Client: Which surface does this antibody Fv cover? The target is a helix-turn-helix domain protein from Clostridium.

The target sequence is MIKETRQEKRITQSKLARNLGISKGYLSKLEKHPSLCNPNVNLILKLSKELTVDPVKIFLYFIKEKKN

The starting Fv is VH: QVQLVQSGAEVKKPGSSVKVSCKASGGDFDFYDYSWVRQAPGQGLEWMGRIFPYLGTTNYAQKFQGRVTITADKSTSTAYMELSSLRSEDTAVYYCARDLELDYGRLYLPLYWGQGTLVTVSS VL: DIQMTQSPSSVSASVGDRVTITCRASQGISNYLAWYQQTPGKAPKLLIYAASTLQSGVPSRFSGSGSGTDFTLTISSLQPEDFATYYCQQYNSNPLTFGPGTKVDIK

The predicted pose of the binder on its target:
Amino acid sequence: MIKETRQEKRITQSKLARNLGISKGYLSKLEKHPSLCNPNVNLILKLSKELTVDPVKIFLYFIKEKKN
Amino acid sequence: QVQLVQSGAEVKKPGSSVKVSCKASGGDFDFYDYSWVRQAPGQGLEWMGRIFPYLGTTNYAQKFQGRVTITADKSTSTAYMELSSLRSEDTAVYYCARDLELDYGRLYLPLYWGQGTLVTVSS
Amino acid sequence: DIQMTQSPSSVSASVGDRVTITCRASQGISNYLAWYQQTPGKAPKLLIYAASTLQSGVPSRFSGSGSGTDFTLTISSLQPEDFATYYCQQYNSNPLTFGPGTKVDIK
């Protein structure tokens, strides 16, 4: 979802990482391995802003494959 | 690279129901919105409704409220549209589409379309 | 419901021609307008959204303009693959509604 939405909006990984205030490596992990990431609420809201996606959907995407 | 593959053509009698399937490929099925749109022969396009599969939340066009049921099976990445009390004017090609989400989930429009399913209602 | 109209209902044109299609909404829809192309026997294809934004992979000969109630799709130089039916569609409010279509035929 995150990677595909970024690509549909023609945003580079470097540009998105810069706008989020994170490293390109961490953004790559968020896109490829969401189940291994623990984005805080602020990062979820920034992703929502940059991708213009409902922040609830971004939150649900990161918890889908998490272990309890 | 999402692909939407719909079930095959159907012939139905008036008063019956039809259930069309739409299988999505490419992953993340639950986290996208899916619309159903129909097109009568030689006619324009008519939006029927939308589902968000993760929550199962639906929105229907008022014209179809009470006759249409849109569902999703997350385990098979498949959306369904069921139309009941069929009439001859329900003869159409039925499309599923994965929607483009805009403005923080406030606005949606069909983006990736299935191949369509012809439903013919005849006596 | 927001009613959408289109003009003309059909046009005959030659390869290389400039084609202009208009769309009108029954009430203001800001710039929440999309254009679709449909060839016979195929699903519609999104060309333009937000009145003027080209969808990925759409040739630059397609352009859109307008806001409020009046919108225009322009094909600057018609190509053989552009002979199709074109639909406008508002997404300002539910239900989503489409125009009746404009058929572009070979002259």

Consultant: It covers a mostly helical face, formed by the target's N-terminal stretch and its C-terminal helices, where charged side chains mix with hydrophobic ones. All structures and binding effects here are inferred by computation, not observed. Numbering runs sequentially along each chain, with no antibody scheme. Binder residues carry VH or VL, and the rest are the target's.

Client: What happens with VH D33Q and VH R98S together?

Consultant: The design is predicted to bind more weakly. In the parent sequence, VH D33 in CDR-H1 forms a salt bridge with K57, and VH R98 in CDR-H3 pairs with E4 and E8. The neutral replacements yield no reliable pose. Lost charge pairing is a plausible cause, though neither swap is isolated.

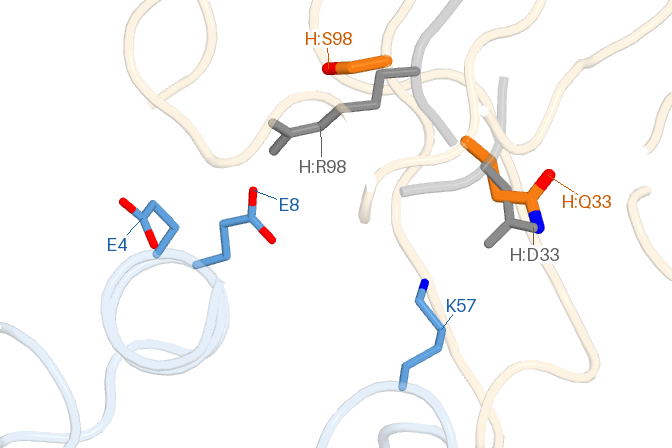
VH D33Q and VH R98S near target E4, E8 and K57, with old side chains gray, new ones orange and target residues blue. Dashes in these pictures mark polar contacts in a single prediction; the discussion ignores those that don't recur across predictions.

Client: And VH Y32F with VH L102M?

Consultant: This pair is predicted to boost binding greatly, and it becomes the parent sequence. VH Y32 rests on M1 and hydrogen-bonds to E4; phenylalanine lacks the hydroxyl and lies against both. VH 102 only grazes K9 and T52 with either side chain. Elsewhere, VH L55 reaches L60 and VH D28 gains a backbone hydrogen bond to E4, despite their like charges, while VH Y112 loses its hydrogen bond to E8. The visible changes center on CDR-H1, but the swaps share the credit.

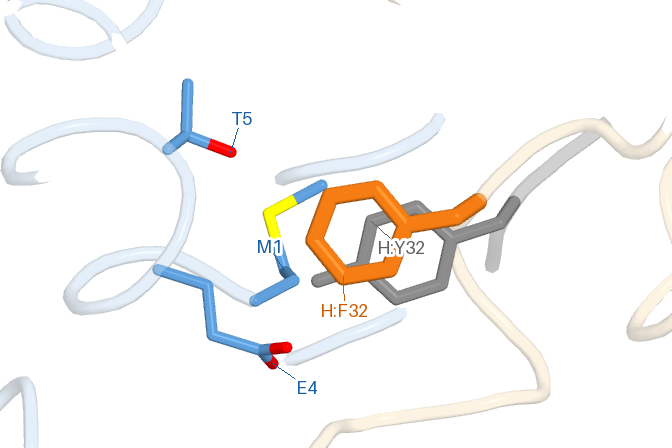
VH Y32F beside target M1, E4 and T5.

Client: How about VH F32H with VH Y112N?

Consultant: Predicted binding is weaker. Histidine keeps the contacts with M1 and E4 and adds a hydrogen bond to E4. The short asparagine, however, hardly reaches E8, which the VH Y112 ring covers, and VH D30 loses its salt bridge with K64. The added hydrogen bond apparently does not make up for these losses.

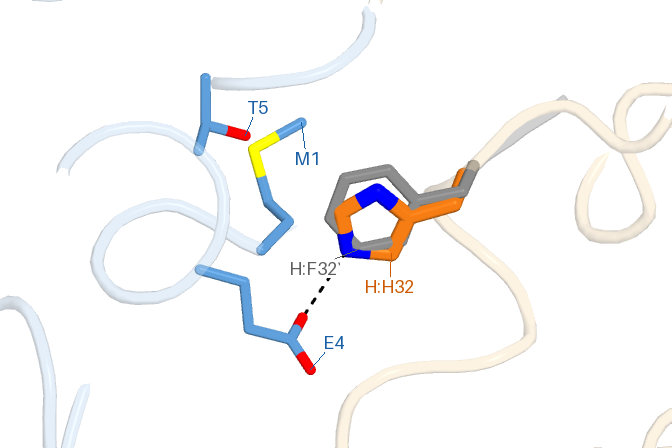
VH F32H beside target M1, E4 and T5.

Client: What do VH E101L and VH Y112Q do?

Consultant: They are predicted to diminish binding sharply. VH E101 in CDR-H3 lies against V53 and K57, hydrogen-bonds to the D54 backbone and forms a salt bridge with K57. Leucine retains only a backbone hydrogen bond to K9, and VH Y108 also lets go of K57. Glutamine at VH 112 trades ring contact with E8 for a hydrogen bond. The missing carboxylate looks like the larger loss.

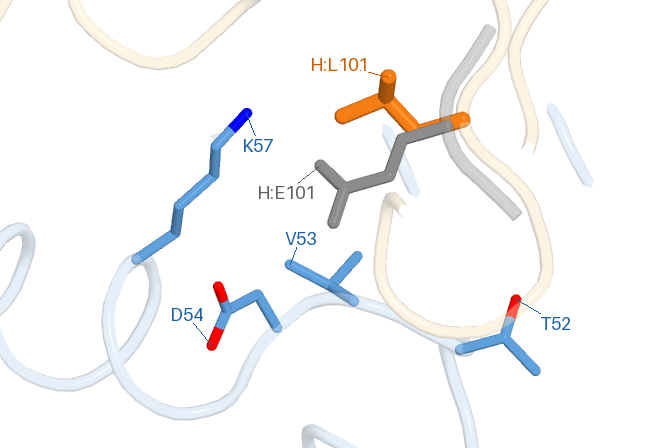
VH E101L with target T52, V53, D54 and K57.

Client: What about VH D33L alone?

Consultant: That design is predicted to bind far more weakly. Leucine cannot replace the aspartate's salt bridge with K57, and no dependable pose emerges. Because this is a single swap, it points directly to the aspartate, probably for its charge.

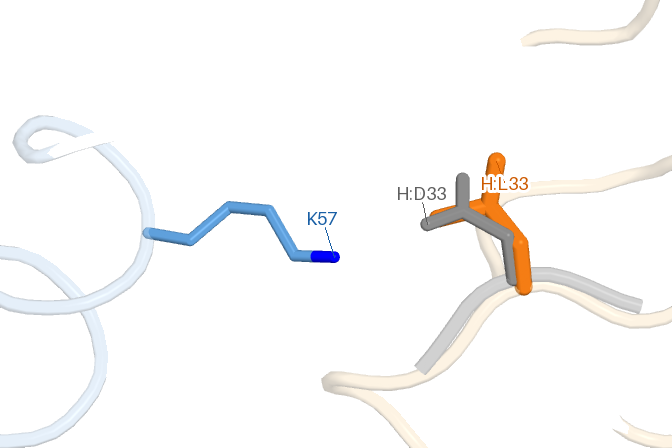
VH D33L next to target K57.

Client: And VH D33H combined with VH R98Y?

Consultant: Again the prediction is much weaker binding. Histidine only brushes K57. Tyrosine lies on E8 and hydrogen-bonds to it, but lacks the arginine's salt bridge. The contacts of VH Y108 with K57, VH L55 with L60 and VH Y112 with E8 also go. Polar rings seem poor substitutes for these complementary charges.

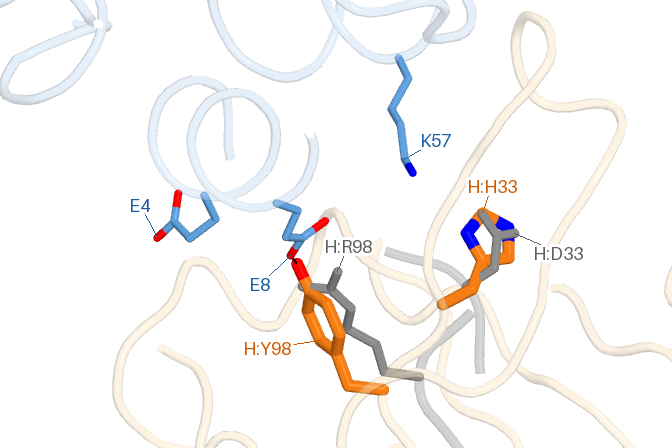
VH D33H and VH R98Y with target E4, E8 and K57.

Client: How does VH E101V fare by itself?

Consultant: It is predicted to diminish binding severely, and the complex has no trustworthy pose. Valine is short and nonpolar, so it can neither pair with K57 nor accept a hydrogen bond from the D54 backbone. This isolates the glutamate's importance.

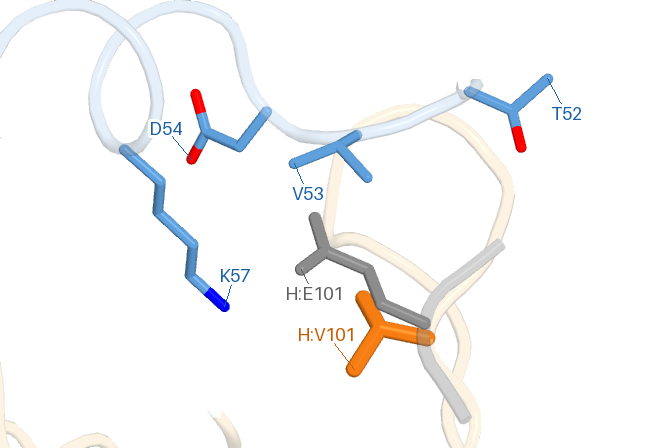
VH E101V, laid onto the parent's pose, with target T52, V53, D54 and K57.

Client: What of VH L55I with VH E101A?

Consultant: Much weaker binding is predicted, with no settled pose. VH L55 in CDR-H2 touches L60 in the parent sequence, and alanine strips away the glutamate's links to D54 and K57. That loss could suffice, so we learn little about isoleucine.

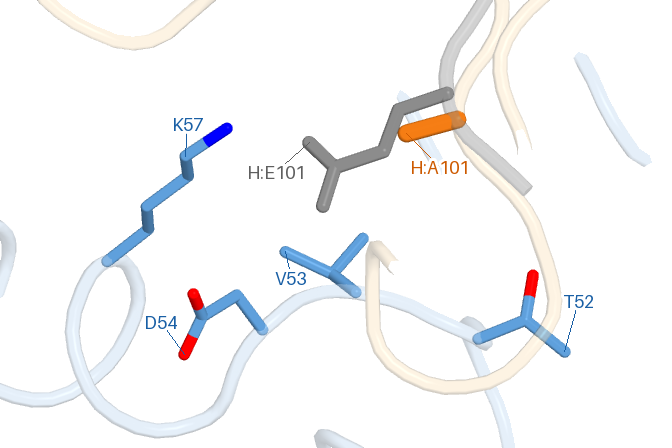
VH E101A with target T52, V53, D54 and K57.

Client: What does VH F31N do?

Consultant: It is predicted to bind more tightly and becomes the parent sequence. The phenylalanine spans M1, L60, Y61 and K64, whereas asparagine touches only M1 and Y61. Its neighbors gain, though: VH D30 settles against K64, VH F52 reaches L60, and VH Y54 hydrogen-bonds to the L60 backbone. A smaller side chain may let both CDR-H1 and CDR-H2 sit better on this helix.

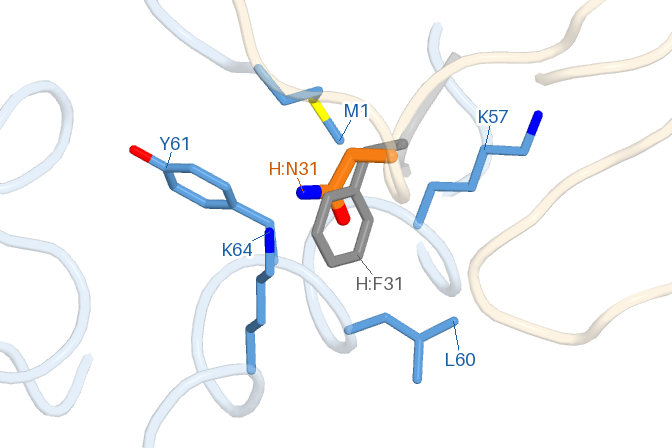
VH F31N among target M1, K57, L60, Y61 and K64.

Client: And VH G105R with VL S56Q?

Consultant: Together they are predicted to diminish binding greatly. VH G105 skims T52 and D54, while arginine finds no stable partner, and neighboring VH Y104 comes off S48 and K49. In CDR-L2, serine just reaches R10, and glutamine lightly touches Q7 and R10. The CDR-H3 loop may need glycine's flexibility or small size, though the pair leaves that unproven.

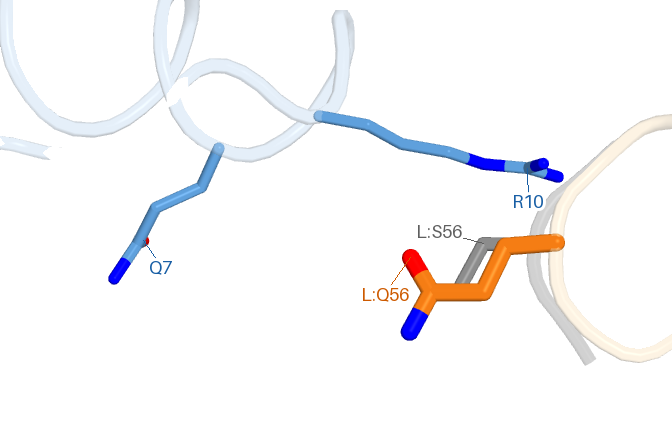
VL S56Q near target Q7 and R10.

Client: How about VH N31Y?

Consultant: The design is predicted to bind more weakly. Tyrosine restores the broad contact with M1, L60, Y61 and K64, and VH R98 gains a salt bridge with E4. Yet VH D30 no longer nestles against K64, and VH Y54 loses its hydrogen bond to the L60 backbone. As with phenylalanine, a ring here seems to make contacts at its neighbors' expense.

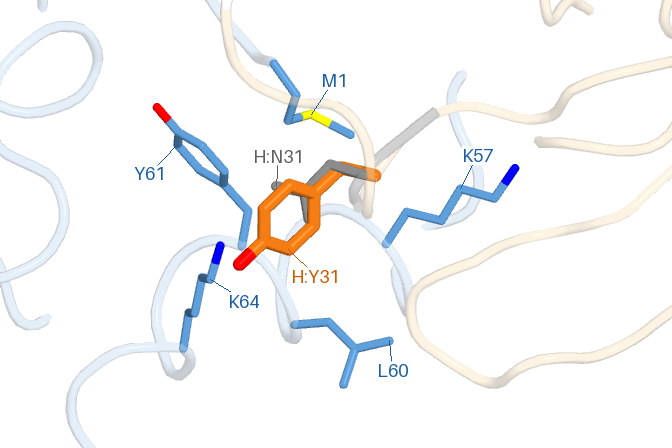
VH N31Y among target M1, K57, L60, Y61 and K64.

Client: What happens with VH F32R and VH E101A?

Consultant: Predicted binding is far weaker, and the pose shifts. Arginine stays on M1 and hydrogen-bonds to T5, but gives up the ring's contact with E4. Alanine touches V53 and D54 without holding K57. CDR-H1 also loosens at E4, Y61 and K64. The result fits the other swaps that remove this glutamate, so arginine's share is unclear.

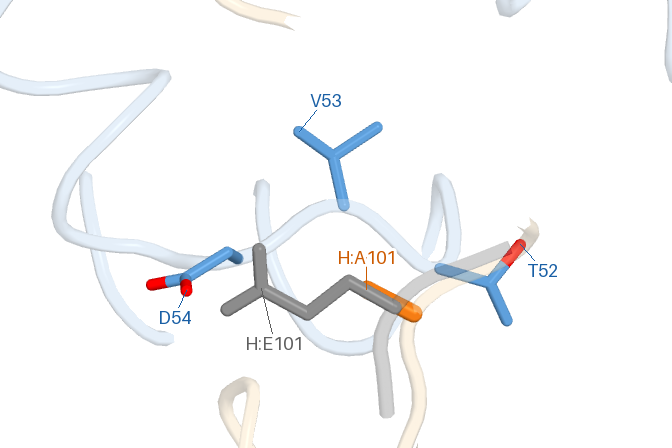
VH E101A with target T52, V53 and D54, the parent laid onto the new pose.

Client: And VH F32H with VH F52W?

Consultant: These are predicted to diminish binding heavily, leaving no credible pose. In the parent sequence, VH F32 covers M1 and E4, and VH F52 covers K57 and L60. Histidine permits a pose in its earlier design, so tryptophan's bulk beside K57 is a suspect, but only by inference.

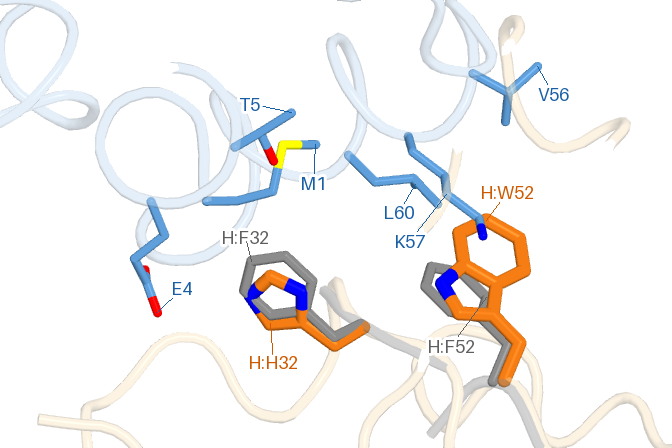
VH F32H and VH F52W, laid onto the parent's pose, with target M1, E4, T5, V56, K57 and L60.

Client: What about VH F32L with VH Y112N?

Consultant: This design is predicted to bind much more weakly. Leucine scarcely meets M1 and leaves E4, while asparagine loses E8. VH D28 gains a salt bridge with K64 but drops its hydrogen bonds to M1 and E4. With both rings gone, the hold on the target's N-terminal stretch appears to slacken.

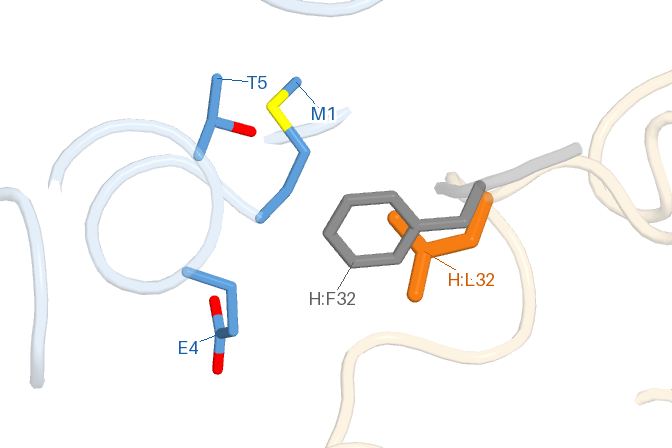
VH F32L beside target M1, E4 and T5.

Client: How do VH G27T and VH Y104F fare?

Consultant: They are predicted to boost binding, and both enter the parent sequence. Glycine barely meets E4, whereas threonine's hydroxyl allows a hydrogen bond to it. Phenylalanine keeps the tyrosine's contacts with S48, K49 and T52, including the backbone-to-backbone hydrogen bond with T52, and adds nonpolar V53. Salt bridges appear from VH D28 to K64 and VH R98 to E4, and VH Y112 hydrogen-bonds to E8 again. Either swap, or both, may be responsible.

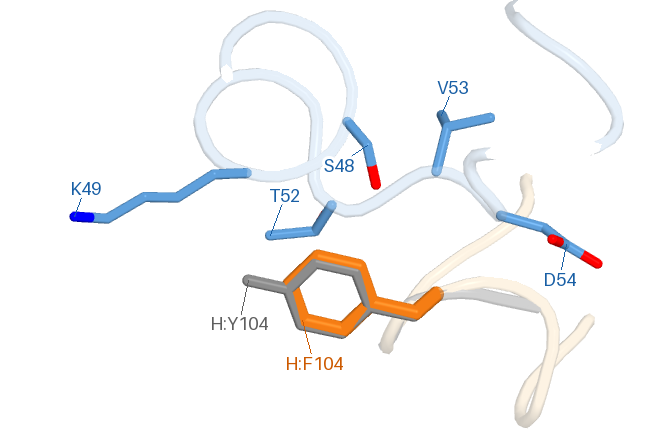
VH Y104F with target S48, K49, T52, V53 and D54.

Client: And VH D30N with VH Y108R?

Consultant: Weaker binding is predicted. Asparagine loses the aspartate's contact and salt bridge with K64. Arginine replaces the tyrosine's hydrogen bond to K57 with a nearby positive charge, and VH F104 slips off V53. Both swaps make the binder more positive opposite a lysine, which probably works against it.

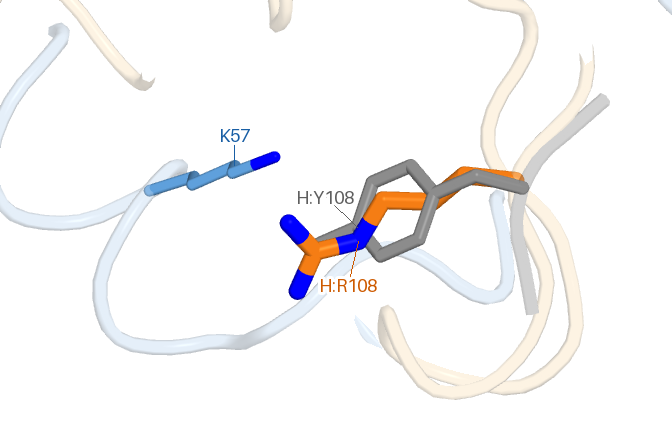
VH Y108R next to target K57.

Client: What do VH T27H and VH F32E do?

Consultant: They are predicted to diminish binding drastically, with no reliable pose. The parent's threonine hydrogen-bonds to E4, and its phenylalanine covers M1 and E4. Glutamate would put negative charge near E4, so repulsion is plausible, though histidine may contribute too.

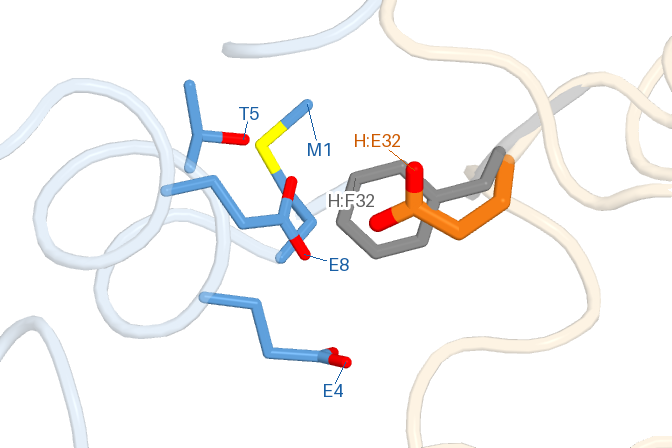
VH F32E, laid onto the parent's pose, with target M1, E4, T5 and E8.

Client: What about VH G105D with VH Y112N?

Consultant: The design is predicted to bind far more weakly. Unlike glycine, aspartate forms a salt bridge with K57, but it also presses against the like-charged D54. VH E101 no longer lies along K57, and VH F104 loses its backbone hydrogen bond with T52. Asparagine forfeits the tyrosine's hydrogen bond and close contact with E8. An extra salt bridge evidently does not offset the combined disruption.

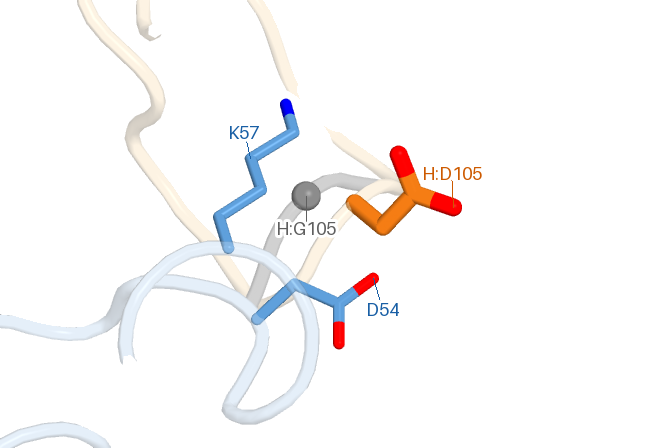
VH G105D with target D54 and K57.

Client: Which design is best overall?

Consultant: The one carrying VH G27T, F31N, Y32F, L102M and Y104F, with VL unchanged. It is predicted to bind far more tightly than the start, with a confidently modelled interface.

Its sequence is VH: QVQLVQSGAEVKKPGSSVKVSCKASGTDFDNFDYSWVRQAPGQGLEWMGRIFPYLGTTNYAQKFQGRVTITADKSTSTAYMELSSLRSEDTAVYYCARDLEMDFGRLYLPLYWGQGTLVTVSS VL: DIQMTQSPSSVSASVGDRVTITCRASQGISNYLAWYQQTPGKAPKLLIYAASTLQSGVPSRFSGSGSGTDFTLTISSLQPEDFATYYCQQYNSNPLTFGPGTKVDIK

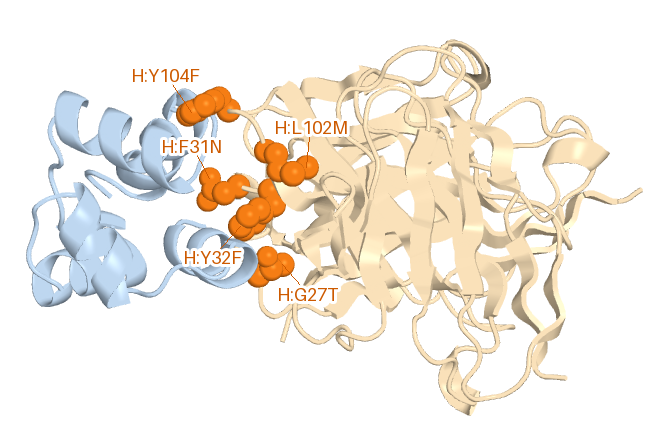
The whole final complex, with the target pale blue, the binder pale orange and side chains that differ from the start as orange spheres.

Client: So what does this target want from a binder?

Consultant: The predictions favor acids at VH D33 and VH E101 around K57, the clearest requirement since single swaps support each. A hydrogen bond from VH Y108 completes that site. They also favor small, polar VH N31 over an aromatic ring, apparently leaving VH F52, Y54 and L55 room to cover L60.

Evidence from paired swaps is less certain. It favors VH F32 over M1 and E4, VH F104 over S48, K49, T52 and V53, and glycine at VH 105. The acidic E4 and E8 suit VH R98 and the hydroxyl-bearing VH T27 and Y112, while K64 suits the acidic VH D28 and D30.

The predictions argue against stripping the acids around K57, placing like charges near K57, E4 or D54, adding bulk at VH 31, 52 or 105, and shrinking the rings at VH 32 and 112.